The target is a thiamine-binding protein domain-containing protein from Negativicutes.

Target sequence: MNTLIALCIAPCGTGDEYAADVAEIVDIIRRSGLKSRTNSMFTEIEGEWDEVMSVVKKATFHFAERGIRTEVIMKADIRPGHTNMMTRKVAAVEDILKK

Starting antibody Fv, with heavy (H:) and light (L:) chains each numbered sequentially: VH: QVQLQQSGAELVKPGASVKLSCKASGYTFTSYWMYWVKQRPGQGLEWIGEIYADDGDTNFNEKFKSKATLTVDKSSSTAYMQLSSLTSEDSAVYYCTRGGTFAYWGQGTLVTVSA VL: DIQMTQSPASLSVSVGETVTITCRASENIVIFLAWYQQKQGKSPQLLVYAAKNLKDGVPSRFSGSGSGTQYSLKINSLQSEDFGSYYCQHSRTLPWTFGGGTKLEIK

Computed backbone of the complex, before any changes:
Amino acid sequence: MNTLIALCIAPCGTGDEYAADVAEIVDIIRRSGLKSRTNSMFTEIEGEWDEVMSVVKKATFHFAERGIRTEVIMKADIRPGHTNMMTRKVAAVEDILKK
Amino acid sequence: QVQLQQSGAELVKPGASVKLSCKASGYTFTSYWMYWVKQRPGQGLEWIGEIYADDGDTNFNEKFKSKATLTVDKSSSTAYMQLSSLTSEDSAVYYCTRGGTFAYWGQGTLVTVSA
Amino acid sequence: DIQMTQSPASLSVSVGETVTITCRASENIVIFLAWYQQKQGKSPQLLVYAAKNLKDGVPSRFSGSGSGTQYSLKINSLQSEDFGSYYCQHSRTLPWTFGGGTKLEIK
């Protein structure tokens, strides 16, 4: 079933600067071939549930296997029978605001 | 119990290729990255690269990118490393290890490159 | 690439002594540092991960410390089974790199 998530993976105790950590996670996500978009707070990923969850596991475990406490924050939005939710959710809001 | 069982010692000629295996047990093979490490006699340890067992995605130390090819067979829970165009510099013990902390190590495979 | 400078290269000590081995990283590795022990003819074994956490089953006479670029492994009251080679390794960013090793020998 098509699944849209917003994802944040963060290692604990690494201090204020974590751009390298974010870049590593985003690289793993982008190499998966799933539709993705990185925002200031989250990386969005869309695809089949099992494929999306496999990418989340892959990125999370690459950190966690180093023995670093890792926090994962994820919000999933599943609308049965719909695809391209990443674009359509924003478009739907913008259409309402035009009125 | 996590175990990594590596293939036996190899004696090979310069210019040949060799394929080393690492059979994993005691954990969900497809959930984890597998790492490969080189140790030459009297020298330290070098990280060769890693492979994610579920999708076969890889990252390499640039030094080894043209030397090593990493693959997995999910049905047998086995990781492979092929070393190509062998020279005397490739004579070493090669380890597979699970995890970025290298918490679980295979027993090592000795590769000897000799004319 | 991040370089790991490990010292000393070798050390000759007696049972019961306290030993300190150091590693310096060429860049800030935060706490992404592990220590390994390798006995002659055996695979490396993890001792410490994330700079200071002992792997389960490792004796409490081992301790890791440090952050940023400077790290240490301390062995209190050395035992006969502690002789061998010791390596540090960073996992901050690819590629992972190891220190040059410290060979700990019986005096």

All structures and binding effects described here come from computational prediction, not from experiment.

## Design 1: H:D55Y

Introducing H:D55Y is predicted to lower binding sharply relative to the starting antibody, our initial reference. In CDR-H2, the aspartate forms a salt bridge with K58 on a target helix. Tyrosine is bulkier and uncharged, which may explain why the variant cannot be placed reliably on the target.

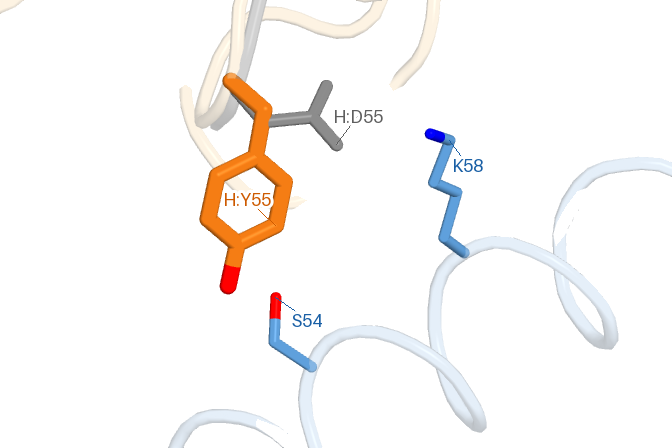
H:D55Y is laid onto the reference pose near target S54 and K58, with the old side chain gray, the new one orange and target residues blue. Only one of the repeated predictions is pictured each time, with dashes for its possible hydrogen bonds; a bond that most other predictions lack is treated as absent in the text.

## Design 2: H:Y32S

The H:Y32S variant is predicted to bind about as well as the reference, and is not kept. The CDR-H1 tyrosine rests against target F61 and E65, whereas serine only grazes E65. Neighboring H:W33 also loses contacts, while L:R92 gains a salt bridge to target E24. The ring appears dispensable here.

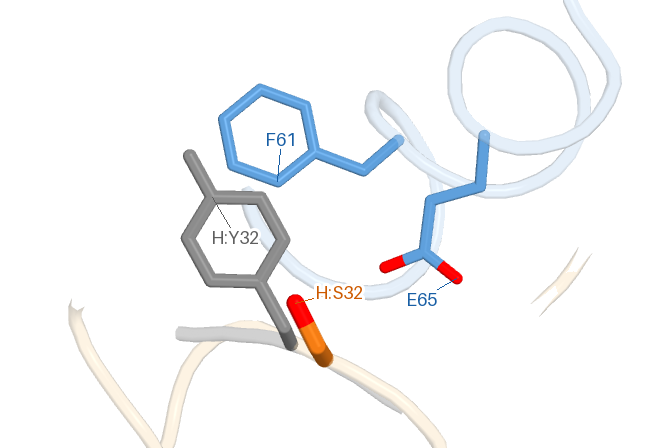
H:Y32S is shown with target F61 and E65.

## Design 3: H:Y52R

With H:Y52R, predicted binding is severely compromised. This CDR-H2 tyrosine lies against target K58. Arginine would put a positive charge beside that lysine, a plausible reason why no dependable pose emerges.

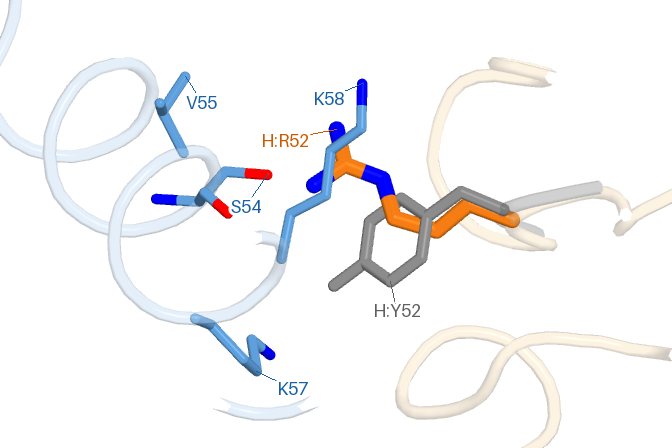
H:Y52R is laid onto the reference pose near target S54, K57 and K58.

## Design 4: H:S31R/H:Y32F/H:Y35G/L:I31Y

The H:S31R/H:Y32F/H:Y35G/L:I31Y variant looks, in the model, like a far worse binder than the reference. Originally, H:S31 hydrogen-bonds to target K57, H:Y32 meets F61 and E65, H:Y35 brushes H62 and E65, and L:I31 contacts I68. Arginine might repel K57 and glycine might leave a cavity, but the new pose is uncertain and no single mutation can be blamed.

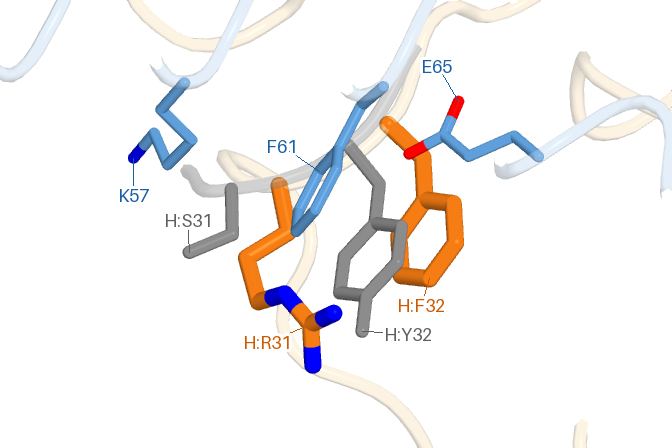
H:S31R and H:Y32F are shown with target K57, F61 and E65.

## Design 5: H:R98N

For H:R98N, the predicted effect on binding is strongly unfavorable, and the complex is no longer modelled with confidence. This arginine at the base of CDR-H3 makes only marginal contact with target E65, so its interface contacts do not explain so large an effect.

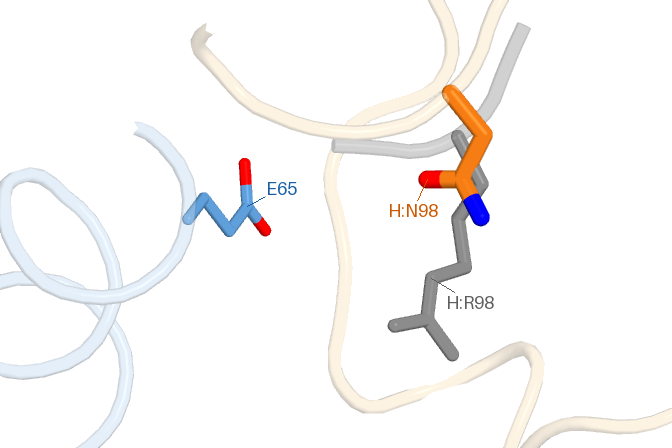
H:R98N is shown with target E65.

## Design 6: L:V30K

According to the structural model, L:V30K increases binding, and it becomes the reference. The CDR-L1 valine simply leans on T14 in a target loop. Lysine preserves that contact, hydrogen-bonds to the E17 backbone and forms a salt bridge with D21. A long, positive side chain evidently suits this acidic patch. Elsewhere, L:I31 reaches T14 and L:R92 pairs with E24, although H:W33 loses contacts.

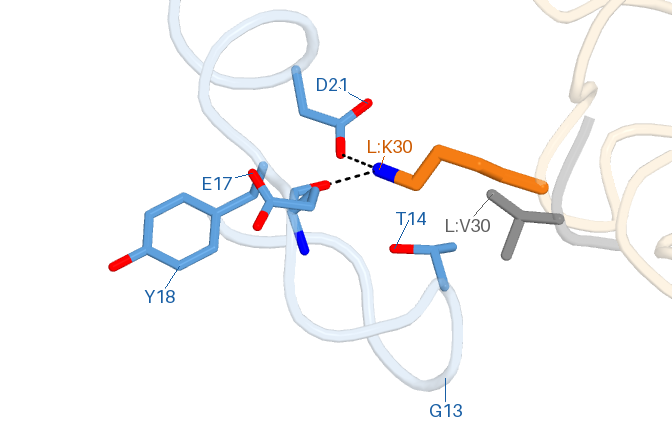
L:V30K is shown with target T14, E17 and D21.

## Design 7: H:Y32R/H:D57Q/H:G100K/L:F32S

Introducing H:Y32R/H:D57Q/H:G100K/L:F32S is expected to lower binding greatly, and yields no trustworthy pose. In the reference, H:Y32 contacts target F61 and E65, H:D57 forms salt bridges with R31 and K58, and the H:G100 backbone bonds to that of E65. L:F32 nestles among T14, F63, R66 and I68. Charge pairing and aromatic packing are removed together, so their effects cannot be separated.

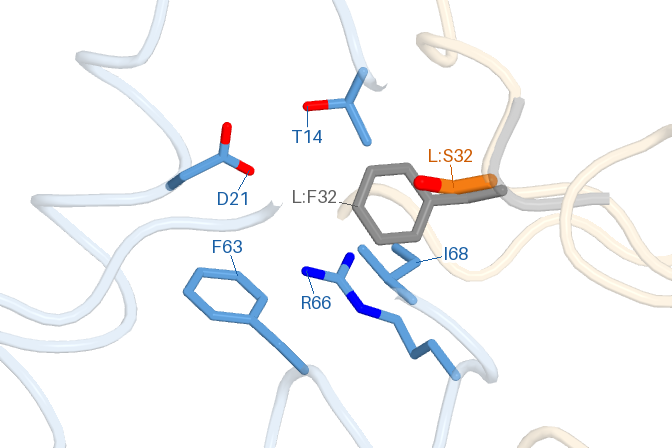
L:F32S is shown with target T14, F63, R66 and I68.

## Design 8: H:T101Q

The computed verdict on H:T101Q is inconsequential, and the reference stands. Glutamine loses this CDR-H3 threonine's packing against target R66 but retains the backbone hydrogen bond to E65. That bond needs no particular side chain, which may explain the tolerance.

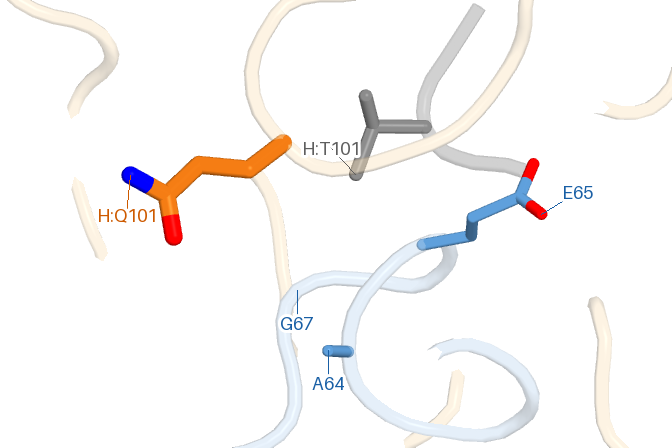
H:T101Q is shown near target A64, E65 and G67, with the old binder laid onto the new pose.

## Design 9: H:D54L/L:Y49D/L:T93L/L:L94F

With H:D54L/L:Y49D/L:T93L/L:L94F, predicted binding improves, and all four mutations enter the reference. In CDR-L3, L:F94 packs against target H62, where leucine had no stable contact. H:L54 only skims S54, framework residue L:D49 contacts G67 as tyrosine did, and position L:93 trades a faint touch on E24 for one on A20. H:W33 regains its contacts, while L:R92 loses E24. The new ring is a plausible contributor, but this design does not isolate it.

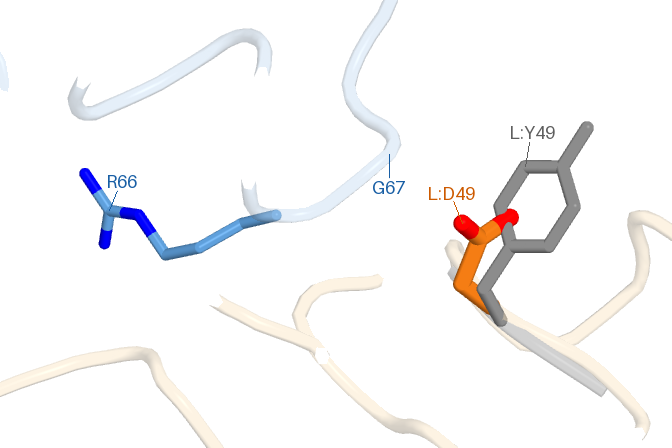
L:Y49D is shown with target R66 and G67.

## Design 10: L:F32Y

The L:F32Y variant looks like a better binder in the model and becomes the reference. Tyrosine keeps the CDR-L1 ring against target T14, F63, R66 and I68, and its hydroxyl adds a hydrogen bond to D21. Gaining a polar partner without sacrificing packing probably accounts for the benefit, despite a lost backbone bond from H:G99 to E65.

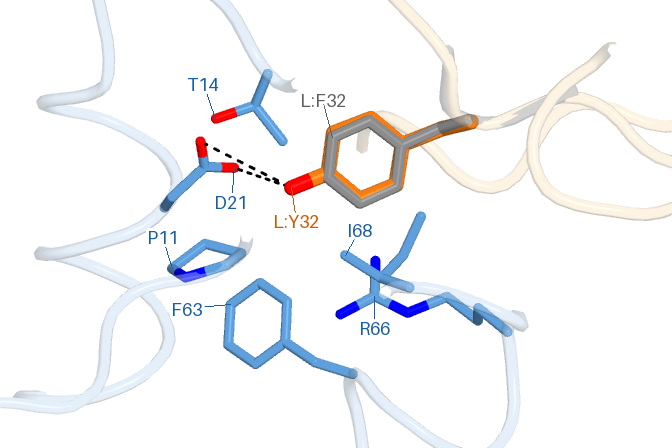
L:F32Y is shown with target T14, D21, F63, R66 and I68.

## Design 11: H:N59E/H:R98S/H:G100F/L:S91K

For H:N59E/H:R98S/H:G100F/L:S91K, the predicted effect is unfavorable. H:E59 turns a hydrogen bond with target R31 into a salt bridge, but also approaches the negative D27. H:S98 and H:F100 lose their predecessors' contacts with E65. L:K91 retains serine's backbone bond and packing with R66, while H:W33 and H:E50 lose contacts at H62. The losses seem to outweigh the gains, though their individual shares are unknown.

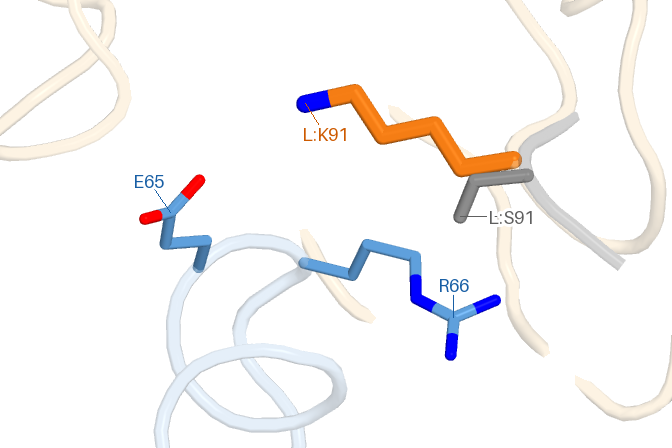
L:S91K is shown with target E65 and R66.

## Design 12: H:Y52T

According to the model, H:Y52T decreases binding. Threonine still contacts target K58, but H:D57 no longer packs against that lysine, and new packing between H:L54 and S54 does not compensate. Together with H:Y52R, this suggests that a broad, uncharged ring best supports K58.

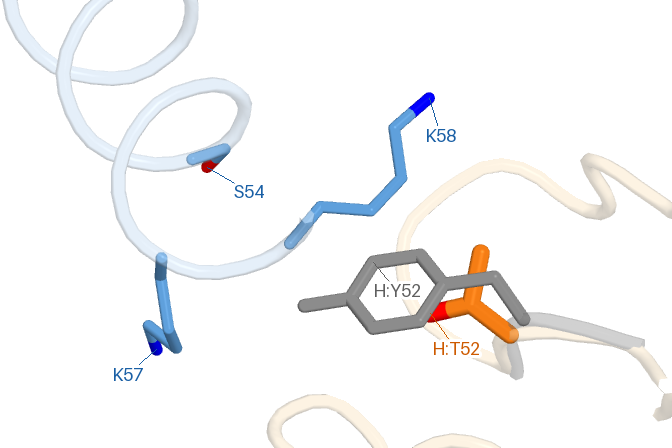
H:Y52T is shown with target S54, K57 and K58.

## Design 13: H:D55Q

Introducing H:D55Q is predicted to lower binding. Glutamine only brushes target S54 and K58, giving up the salt bridge to K58, and H:D57 loses its own to R31. Both neutral replacements at H:55 fare worse than aspartate, implying that the negative charge matters.

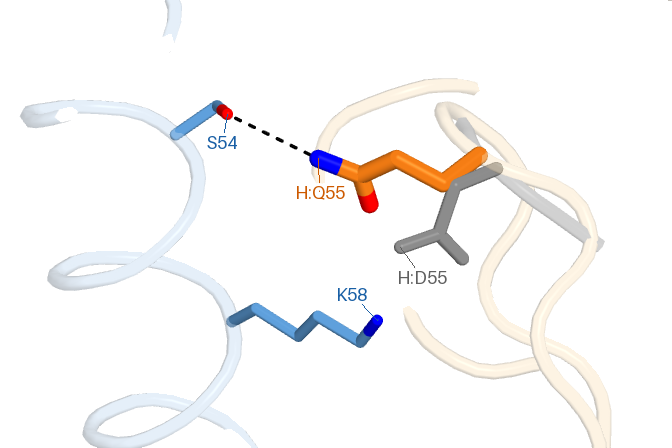
H:D55Q is shown with target S54 and K58.

## Design 14: L:W96Y

The computed verdict on L:W96Y is strongly detrimental. The CDR-L3 tryptophan spans target H62 and R66, whereas tyrosine scarcely reaches R66. H:W33 also loses contacts with K58 and E65. The smaller ring apparently cannot fill the space against this helix.

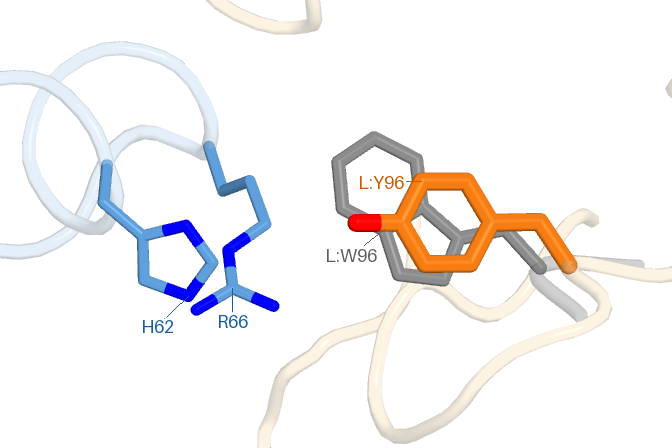
L:W96Y is shown with target H62 and R66.

## Design 15: H:D57P

With H:D57P, predicted binding is compromised. The CDR-H2 aspartate bridges target R31 and K58, while proline makes only glancing contact with either. The missing charge is the likely cause, although proline may also constrain the loop.

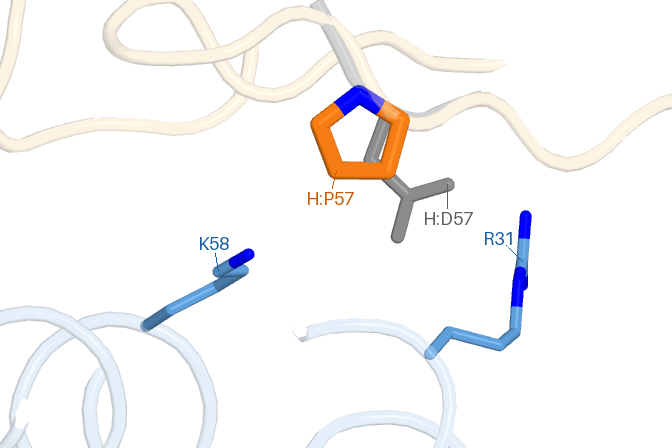
H:D57P is shown with target R31 and K58.

## Design 16: L:I31P/L:D49Y/L:K52S/L:L93D

The L:I31P/L:D49Y/L:K52S/L:L93D variant looks like a worse binder in the model. L:P31 keeps isoleucine's contacts with target G13, T14 and I68, and the restored L:Y49 still meets G67. Position L:52 stays out of steady contact, and L:D93 loses a faint touch on A20. Larger changes occur elsewhere: L:K30 releases T14, and H:Y35 loses a hydrogen bond to E65. Proline might disturb its neighbor L:K30, but the cause is not isolated.

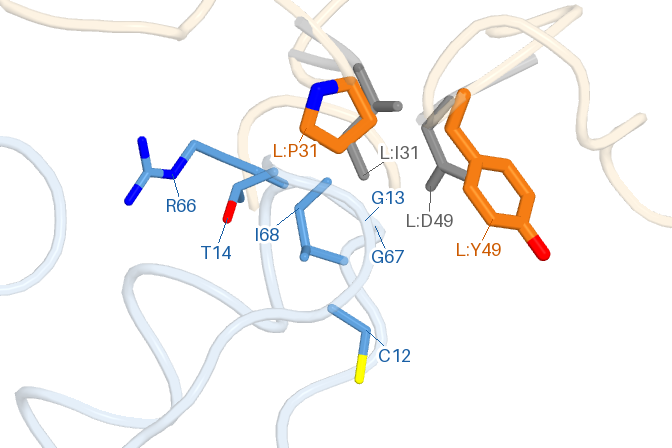
L:I31P and L:D49Y are shown with target G13, T14, G67 and I68.

## Design 17: L:F94H

For L:F94H, the predicted effect is unfavorable. Histidine scarcely meets target H62, against which phenylalanine packs. H:W33 loses contacts with K58 and E65, although H:R98 gains a salt bridge to E65. The larger, less polar ring appears to suit this site better.

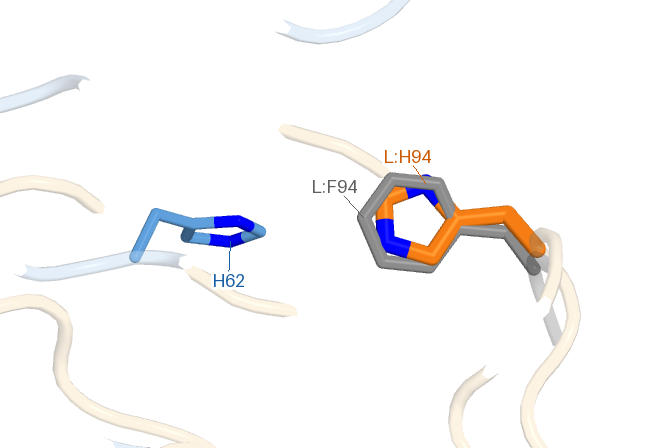
L:F94H is shown with target H62.

## What the target asks of a binder

The best design overall is design 10, which carries H:D54L/L:V30K/L:F32Y/L:Y49D/L:T93L/L:L94F. It is predicted to bind far better than the starting antibody, with a confidently modelled interface.

Final sequence: VH: QVQLQQSGAELVKPGASVKLSCKASGYTFTSYWMYWVKQRPGQGLEWIGEIYALDGDTNFNEKFKSKATLTVDKSSSTAYMQLSSLTSEDSAVYYCTRGGTFAYWGQGTLVTVSA VL: DIQMTQSPASLSVSVGETVTITCRASENIKIYLAWYQQKQGKSPQLLVDAAKNLKDGVPSRFSGSGSGTQYSLKINSLQSEDFGSYYCQHSRLFPWTFGGGTKLEIK

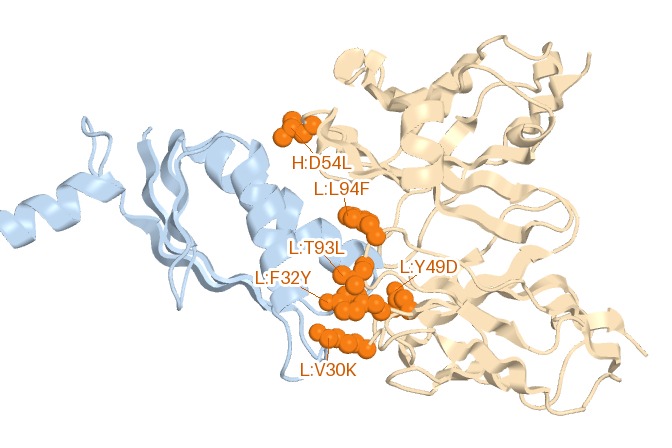
The final complex shows the target in pale blue, the binder in pale orange and the side chains that differ from the start as orange spheres.

The predictions favor matching the target's charges patch by patch. Its basic K58 and R31 call for aspartates at H:55 and H:57, with tyrosine at H:52 supporting the lysine. Its acidic E17 and D21 call for lysine at L:30, while tyrosine at L:32 combines a hydrogen bond to D21 with packing against T14, F63, R66 and I68.

Along the target helix bearing H62, E65 and R66, the predictions favor large aromatics: tryptophan at L:96 and phenylalanine at L:94, alongside H:W33, which is never mutated. Arginine at H:98 is best retained, although its contacts do not show why. H:32 and H:101 each tolerate the one substitution tested alone.

The changes to avoid, on these predictions, are removing the CDR-H2 charges that face K58 and R31, placing a positive charge beside K58, and shrinking the rings that lie against K58, H62 and R66.